Student: The target is a Crinkler effector protein N-terminal domain-containing protein from Glomeromycetes: MSVVISGTPIALFCLVRESKAPFKITLGRDNDVSDFKKIIKNEKPNDFAKIDIDNIKLWKLNEPVSSENIEELREITLQDNENVTLLIETNDIVDYWTEDQTPLKKSIHVIVELPGK

The starting nanobody, numbered sequentially, is: QVQLVESGGGLVQAGGSLRLSCAASGFTVSTYAMAWYRQAPGKEREWVAAINGRKDTTKYADSVKGRFTISRDNAKNTVYLQMNSLKPEDTAVYYCYVDVKRNYWGQGTQVTVSA

The predicted pose of the binder on its target:
């Protein structure tokens, strides 16, 4: 799964639910959410080897959480939570982080939710 | 006050077709991305299709490619899911979804595909 990076670069720190270790994804603001999922799978192939990429859900933390407070994210409620936004596959990264937004440093920006059953 | 109302579900035999509608109010479907998800009993809600009205683009989960088509009618402010060649595994409640400052889901419409 090869993805061409398109648009202004942005780095986003992602955390798979129940994971202890965030990871960094770099992509372009003109890439879309489908691209984002493909890049994540390419970066962590062992974590996603048996998972259909279409069933991965990406949630933007509307207020990023400090990387020192990762434990707050292990049991975060995603359903009906106004502090998270479920990313839609046909939106571009720029629809969620505009050209003039620099993601807050030393923070988690995206929760990766895997299919549980 | 964003509102999404799904309709068009029902009982259909395998190989049949249904068209689902998602009537939207409180925002314009031509400017926001929208998606269809589905949830079978005992399973998590899974993505089916998405449309971006601003980019005029569509995308589909692999399980429905070639059988389902997402579209919109801007005059009616409605998004559709045309479902052809239906299979029993397509049985689920179908939901439409939009993010307009927050997550909005419709109440869902049941699709049941009999063998």
């Amino acid at each position: 799964m090869s993805v061409v990076i398109s648009g202004t670069p942005i780095a986003l720190f992602c955390l798979v639910r129940e994971s202890k270790a965030p990871f960094k994804i770099t992509l372009g603001r003109d890439n879309d959410v489908s691209d984002f999922k493909k890049i994540i799978k390419n970066e962590k192939p062992n974590d996603f080897a048996k998972i259909d990429i279409d069933n991965i859900k990406l949630w933007k933390l509307n207020e990023p959480v400090s990387s020192e407070n990762i434990e707050e994210l292990r049991e975060i409620t995603l359903q009906d939570n106004e502090n998270v936004t479920l990313l839609i596959e046909t939106n571009d990264i720029v629809d969620y982080w505009t050209e003039d937004q620099t993601p807050l440093k030393k923070s988690i920006h995206v929760i990766v939710e895997l299919p549980g059953k | 006050q964003v509102q999404l109302v799904e309709s068009g579900g029902g009982l259909v035999q395998a190989g049949g077709s249904l068209r689902l509608s998602c009537a939207a109010s409180g925002f314009t479907v031509s400017t926001y991305a929208m998606a269809w998800y589905r949830q079978a009993p005992g399973k998590e809600r899974e993505w089916v299709a998405a449309i971006n009205g601003r980019k005029d683009t569509t995308k589909y989960a692999d399980s429905v490619k070639g059988r389902f088509t997402i579209s919109r009618d801007n005059a009616k402010n409605t998004v559709y899911l045309q479902m052809n060649s239906l299979k029993p595994e397509d049985t689920a409640v179908y939901y439409c979804y939009v993010d307009v400052k927050r997550n909005y889901w419709g109440q869902g419409t049941q699709v049941t595909v009999s063998a």

Every structure and binding effect discussed here is computed, not measured.

What happens with p.Arg54Asn and p.Asn103Arg?

Tutor: Arg54, in the nanobody's CDR2 loop, forms a salt bridge with target Asp95, while Asn103 in CDR3 hydrogen-bonds to the target backbone at Val84 and Leu86. The mutant is a far poorer predicted binder than the template, our best design so far, and has no reliable pose. Losing the charge pair could matter, as could putting a long arginine where a short amide fits.

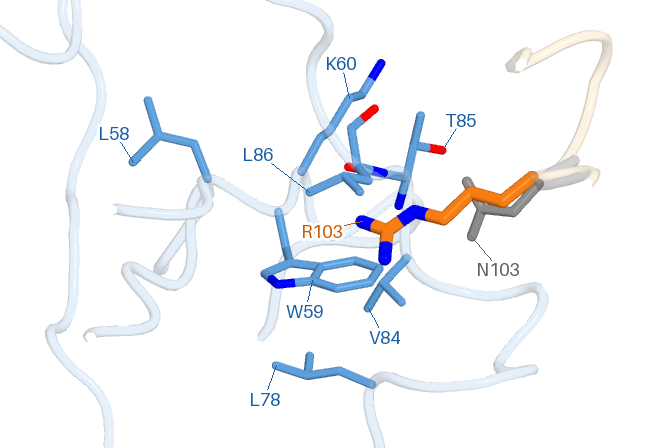
The p.Asn103Arg swap is overlaid on the template pose near target Val84 and Leu86, with the old side chain gray, the new one orange and target residues blue. In every panel, a dashed line is a polar contact in that particular model; the text goes by what most predictions agree on, which may be fewer bonds.

Student: How about p.Thr57Ser with p.Tyr97Asn?

Tutor: Thr57 in CDR2 grazes target Thr90. Tyr97 in CDR3 rests against target Leu86 and Ile88 and hydrogen-bonds to the Leu86 backbone. By the model, this mutant is much less likely to bind, and its placement is uncertain. I suspect asparagine cannot cover that hydrophobic patch as a ring does, though the swaps aren't separated.

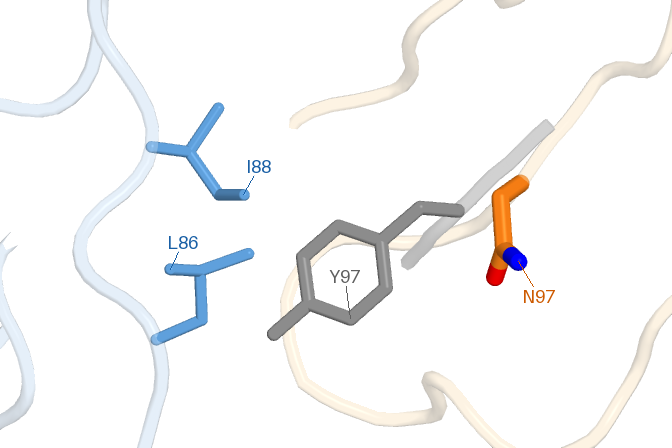
The p.Tyr97Asn swap is shown beside target Leu86 and Ile88.

Student: What do p.Ile51Val, p.Lys55Pro and p.Thr57Val do?

Tutor: All lie in CDR2, where Ile51 and Thr57 brush target Thr90 and Lys55 pairs with target Asp92. They give a much poorer predicted binder with no dependable pose. Proline removes the positive charge and restricts the backbone, but either valine might also disturb the loop.

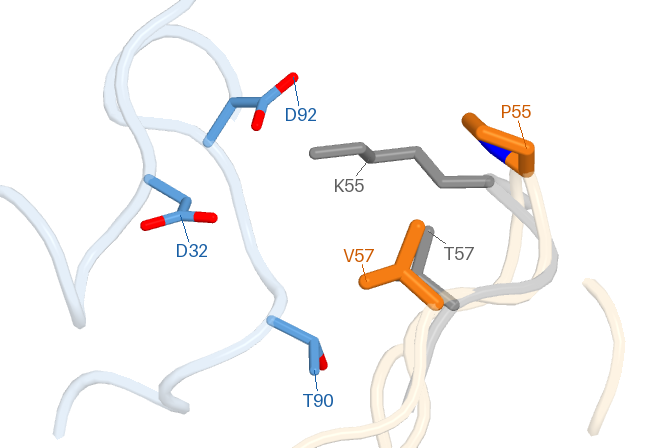
The swaps p.Lys55Pro and p.Thr57Val are laid onto the template pose near target Thr90 and Asp92.

Student: And p.Ile51Leu, p.Asn52Trp and p.Arg54Leu?

Tutor: Ile51 skims target Thr90, and Arg54 pairs with target Asp95. Between them, Asn52 nestles against that threonine, hydrogen-bonding to its backbone and to target Asn91. The model finds this mutant far less likely to bind and cannot place it confidently. Bulky, greasy side chains plausibly suit this polar stretch badly.

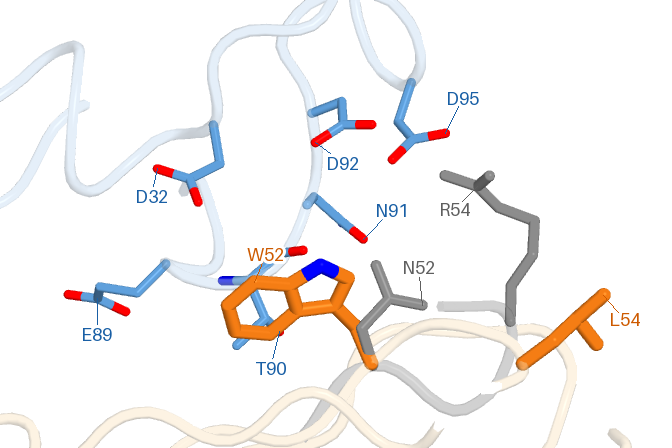
The swaps p.Asn52Trp and p.Arg54Leu are overlaid on the template pose by target Thr90, Asn91 and Asp95.

Student: What does p.Ile51Leu do alone?

Tutor: Ile51 has only that glancing contact with target Thr90. With leucine there, the nanobody is a poorer predicted binder and lacks a trustworthy pose. The contacts don't explain it; perhaps the different branching alters how CDR2 sits.

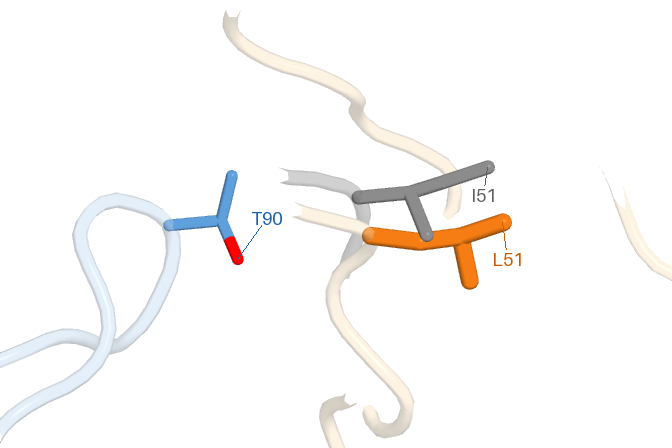
The p.Ile51Leu swap appears with target Thr90.

Student: What about p.Ala33Gln, p.Arg54Asn and p.Lys55Asn?

Tutor: Ala33 in CDR1 sits against target Ile88, while Arg54 and Lys55 pair with target Asp95 and Asp92. Binding is much less likely, by the model, and no clear pose emerges. Neutral asparagines cannot keep those salt bridges, and glutamine may be crowded where alanine fits.

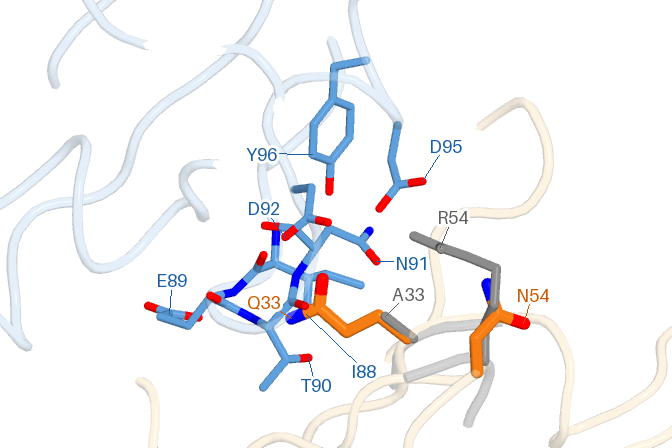
The swaps p.Ala33Gln and p.Arg54Asn are superimposed on the template pose near target Ile88 and Asp95.

Student: Suppose the swaps are p.Ile51Leu, p.Asn52Lys and p.Tyr97Trp.

Tutor: Ile51 and Asn52 meet target Thr90, Asn52 also bonds to target Asn91, and Tyr97 covers target Leu86 and Ile88. This is a far poorer predicted binder, without a settled pose. The leucine is already unfavorable alone; lysine probably disrupts the close hydrogen bonding, and tryptophan may be too large.

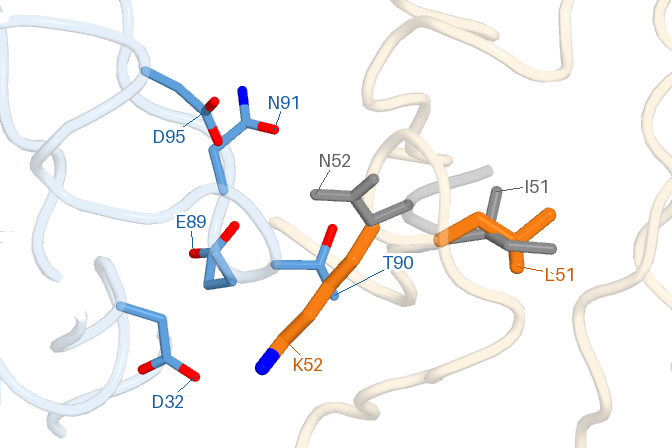
The swaps p.Asn52Lys and p.Ile51Leu are laid onto the template pose beside target Thr90 and Asn91.

Student: How do p.Ala50Asn, p.Lys59Ser and p.Tyr97Asp fare?

Tutor: In CDR2, Ala50 and Lys59 both contact target Thr90, and Lys59 also touches target Ser34 and pairs with target Asp32. Tyr97 lies on target Leu86 and Ile88. The model rates the mutant far less likely to bind, leaving its position unresolved. Removing a positive charge near an acid and adding a negative one against hydrocarbon both look costly.

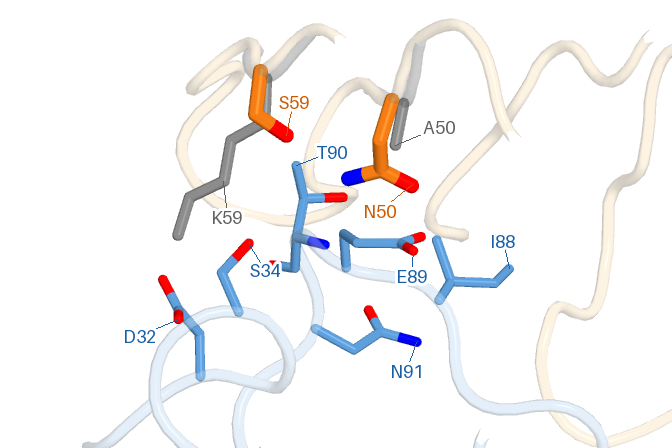
The swaps p.Lys59Ser and p.Ala50Asn are overlaid on the template pose near target Asp32, Ser34 and Thr90.

Student: What of p.Ala35Ile, p.Ile51Leu and p.Asn52Thr?

Tutor: Ala35 in CDR1 lightly touches target Ile88, Ile51 grazes target Thr90, and Asn52 bonds to target Thr90 and Asn91. The result is a much poorer predicted binder with no convincing pose. Beyond the leucine's cost, threonine may not reach asparagine's partners, and isoleucine may need more room than alanine leaves.

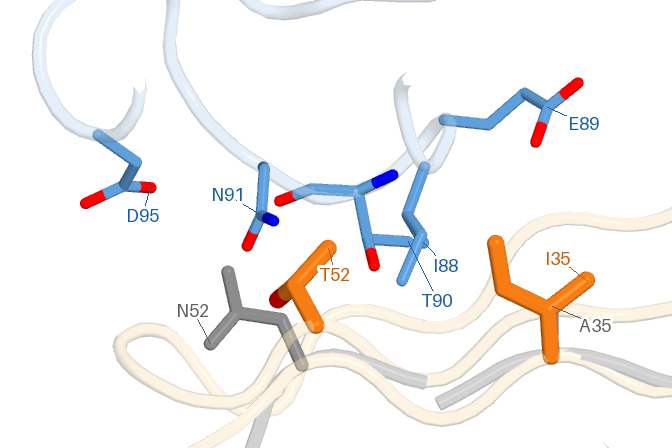
The swaps p.Asn52Thr and p.Ala35Ile are superimposed on the template pose by target Ile88, Thr90 and Asn91.

Student: And p.Asn52Asp, p.Tyr97Asp and p.Asn103Leu?

Tutor: Each original residue hydrogen-bonds to the target backbone: Asn52 at Thr90, Tyr97 at Leu86, and Asn103 at Val84 and Leu86. This mutant is far less likely to bind, by the model, and its pose is doubtful. Leucine's side chain cannot hydrogen-bond, and an acidic surface may repel the added aspartates.

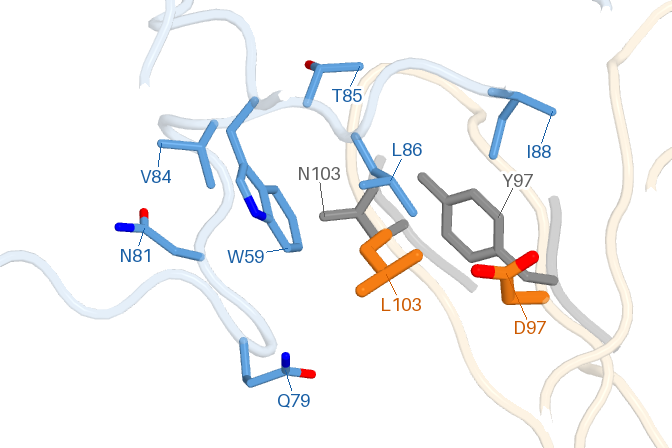
The swaps p.Asn103Leu and p.Tyr97Asp appear with target Val84, Leu86 and Ile88.

Student: What happens with p.Met34Val and p.Tyr97Phe?

Tutor: Met34 in CDR1 just reaches target Ile88, while Tyr97 covers target Leu86 and Ile88 and bonds to the Leu86 backbone. The mutant is a far better predicted binder and becomes the template.

Phe97 keeps the packing without the hydrogen bond, and Val34 makes no lasting target contact. Elsewhere, binder Asn103 gains packing against target Thr85, and binder Asn52 loses the bond from its own backbone to target Thr90. The patch may prefer a ring with no hydroxyl to bury, or valine may help seat CDR1; neither swap can take the credit alone.

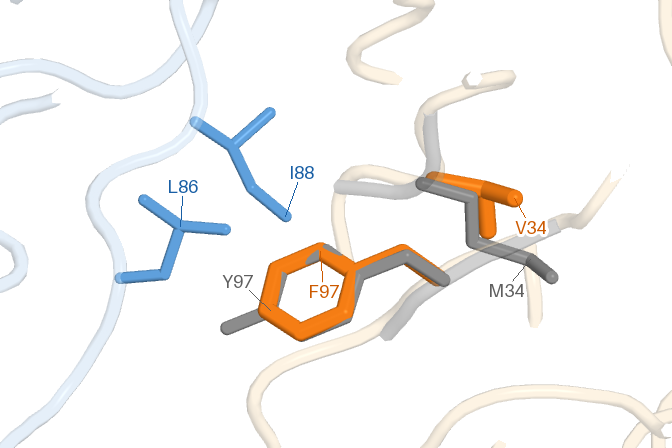
The swaps p.Tyr97Phe and p.Met34Val are shown with target Leu86 and Ile88.

Student: What do p.Asp99Ala and p.Val100Ile do to this template?

Tutor: In CDR3, Asp99 now lies against target Thr85, Ile88 and Tyr96 and hydrogen-bonds to that tyrosine, while Val100 has no consistent contact. The model makes the mutant less likely to bind. Ala99 only brushes target Thr85, Leu86 and Ile88, Ile100 gains no steady partner, and framework Glu44 loses its packing with target Pro115. Alanine probably leaves the site underfilled.

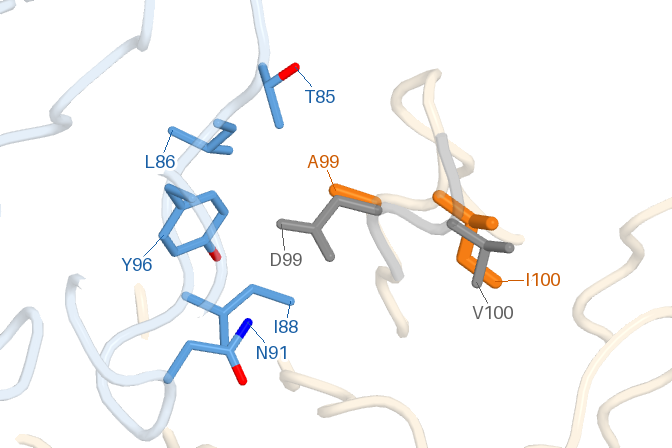
The swaps p.Asp99Ala and p.Val100Ile appear near target Thr85, Ile88 and Tyr96.

Student: How about p.Lys55Arg?

Tutor: Lys55 leans on target Asp92 and forms a salt bridge with it. Arginine gives a better predicted binder, so the swap joins the template. Arg55 keeps those contacts and adds a salt bridge to target Asp95, probably because its longer reach and broad charged tip can span both acids.

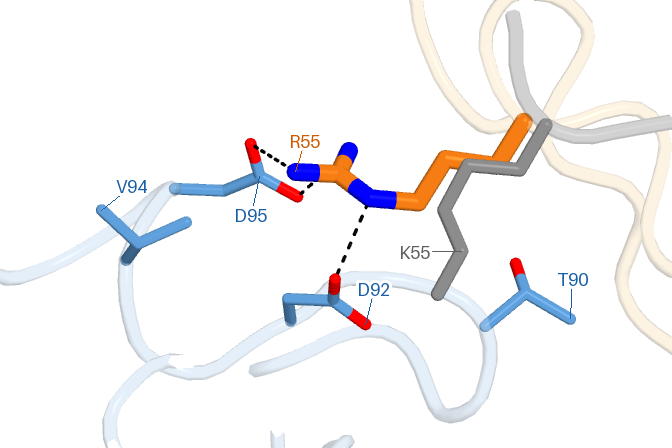
The p.Lys55Arg swap is shown beside target Asp92 and Asp95.

Student: What about p.Arg54Lys, p.Asp56Gly and p.Asp99Ser?

Tutor: Arg54 pairs with target Asp95, Asp56 in CDR2 has no steady target partner, and Asp99 contacts target Thr85, Ile88 and Tyr96. By the model, the mutant is about as likely to bind as the template, which stays. Lys54 and Gly56 hold no lasting contact, Ser99 only skims the target, and binder Arg55 loses its packing with target Asp92 and its bridge to Asp95. The contacts don't explain why those losses are tolerated.

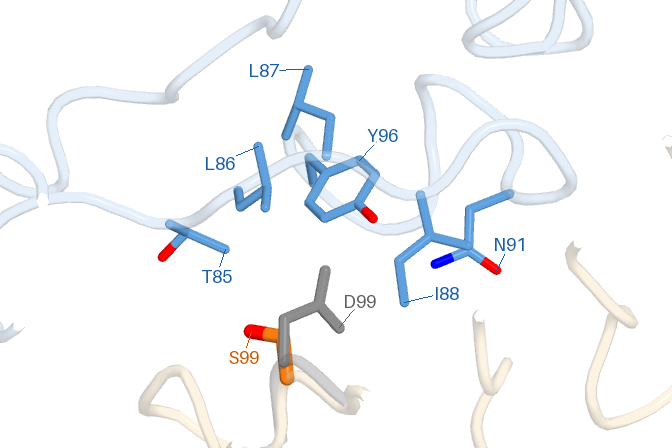
The p.Asp99Ser swap appears near target Thr85, Ile88 and Tyr96.

Student: And p.Asp56Gly by itself?

Tutor: Asp56 makes no regular contact with the target. This mutant is a far poorer predicted binder, with no reliable pose. Glycine might loosen CDR2, but the previous mutant tolerates the same swap, so any such effect must depend on the other residues. The cause remains unclear.

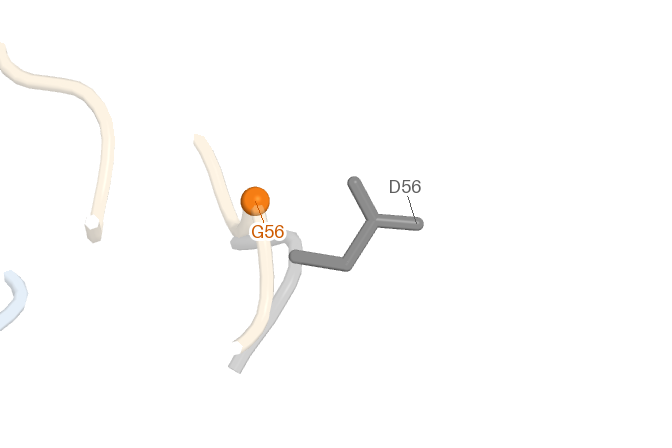
The p.Asp56Gly swap is shown with no target residue close enough to draw.

Student: What do p.Ile51Asn, p.Arg54Lys and p.Asp99Trp give?

Tutor: Ile51 grazes target Thr90, Arg54 pairs with target Asp95, and Asp99 touches target Thr85 and Ile88 while bonding to target Tyr96. The mutant is more likely to bind, by the model, and becomes the template.

Asn51 hydrogen-bonds through its backbone to target Thr90, Trp99 lies against target Thr85 and Tyr96, and Lys54 has no stable contact. The broad ring and the new bond may outweigh the lost contacts, especially as binder Arg55 still engages target Asp95, but the contributions aren't separated.

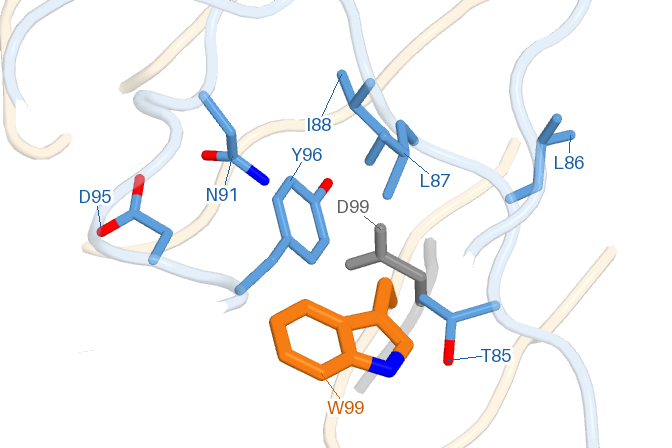
The p.Asp99Trp swap is shown near target Thr85, Ile88 and Tyr96.

Student: Which design is best overall?

Tutor: That template, a far better predicted binder than the start. It carries p.Met34Val, p.Ile51Asn, p.Arg54Lys, p.Lys55Arg, p.Tyr97Phe and p.Asp99Trp, and its interface is predicted with confidence.

Its sequence is: QVQLVESGGGLVQAGGSLRLSCAASGFTVSTYAVAWYRQAPGKEREWVAANNGKRDTTKYADSVKGRFTISRDNAKNTVYLQMNSLKPEDTAVYYCFVWVKRNYWGQGTQVTVSA

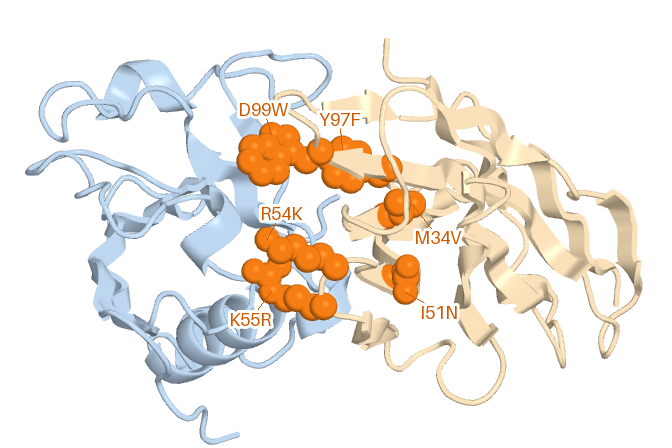
The whole final complex shows the target in pale blue and the binder in pale orange, with side chains that differ from the start as orange spheres.

Student: So what does this target want from a binder?

Tutor: The predictions favor hydrophobic cover for target Leu86 and Ile88, supplied by binder Phe97, small Ala33, and framework Tyr37 and Trp105. Nearby, a broad ring at binder position 99 suits target Thr85 and Tyr96, and the short amide of binder Asn103 bonds to the target's strand backbone. Framework Trp47 extends the interface to target Asp54 and Glu89.

Around target Thr90 and Asn91, they favor compact CDR2 residues: Ala50 for packing, and Asn51 and Asn52 for hydrogen bonds. The surrounding acids call for positive charge, with binder Lys59 facing target Asp32 and binder Arg55 spanning target Asp92 and Asp95. That arginine is the only gain traced to a single swap.

The predictions disfavor leucine at binder position 51 and glycine alone at 56. With less certainty, since these swaps come in groups, they also argue against small polar residues or tryptophan at 97, alanine at 99, uncharged residues at 54, 55 or 59, and replacing Asn52 or Asn103.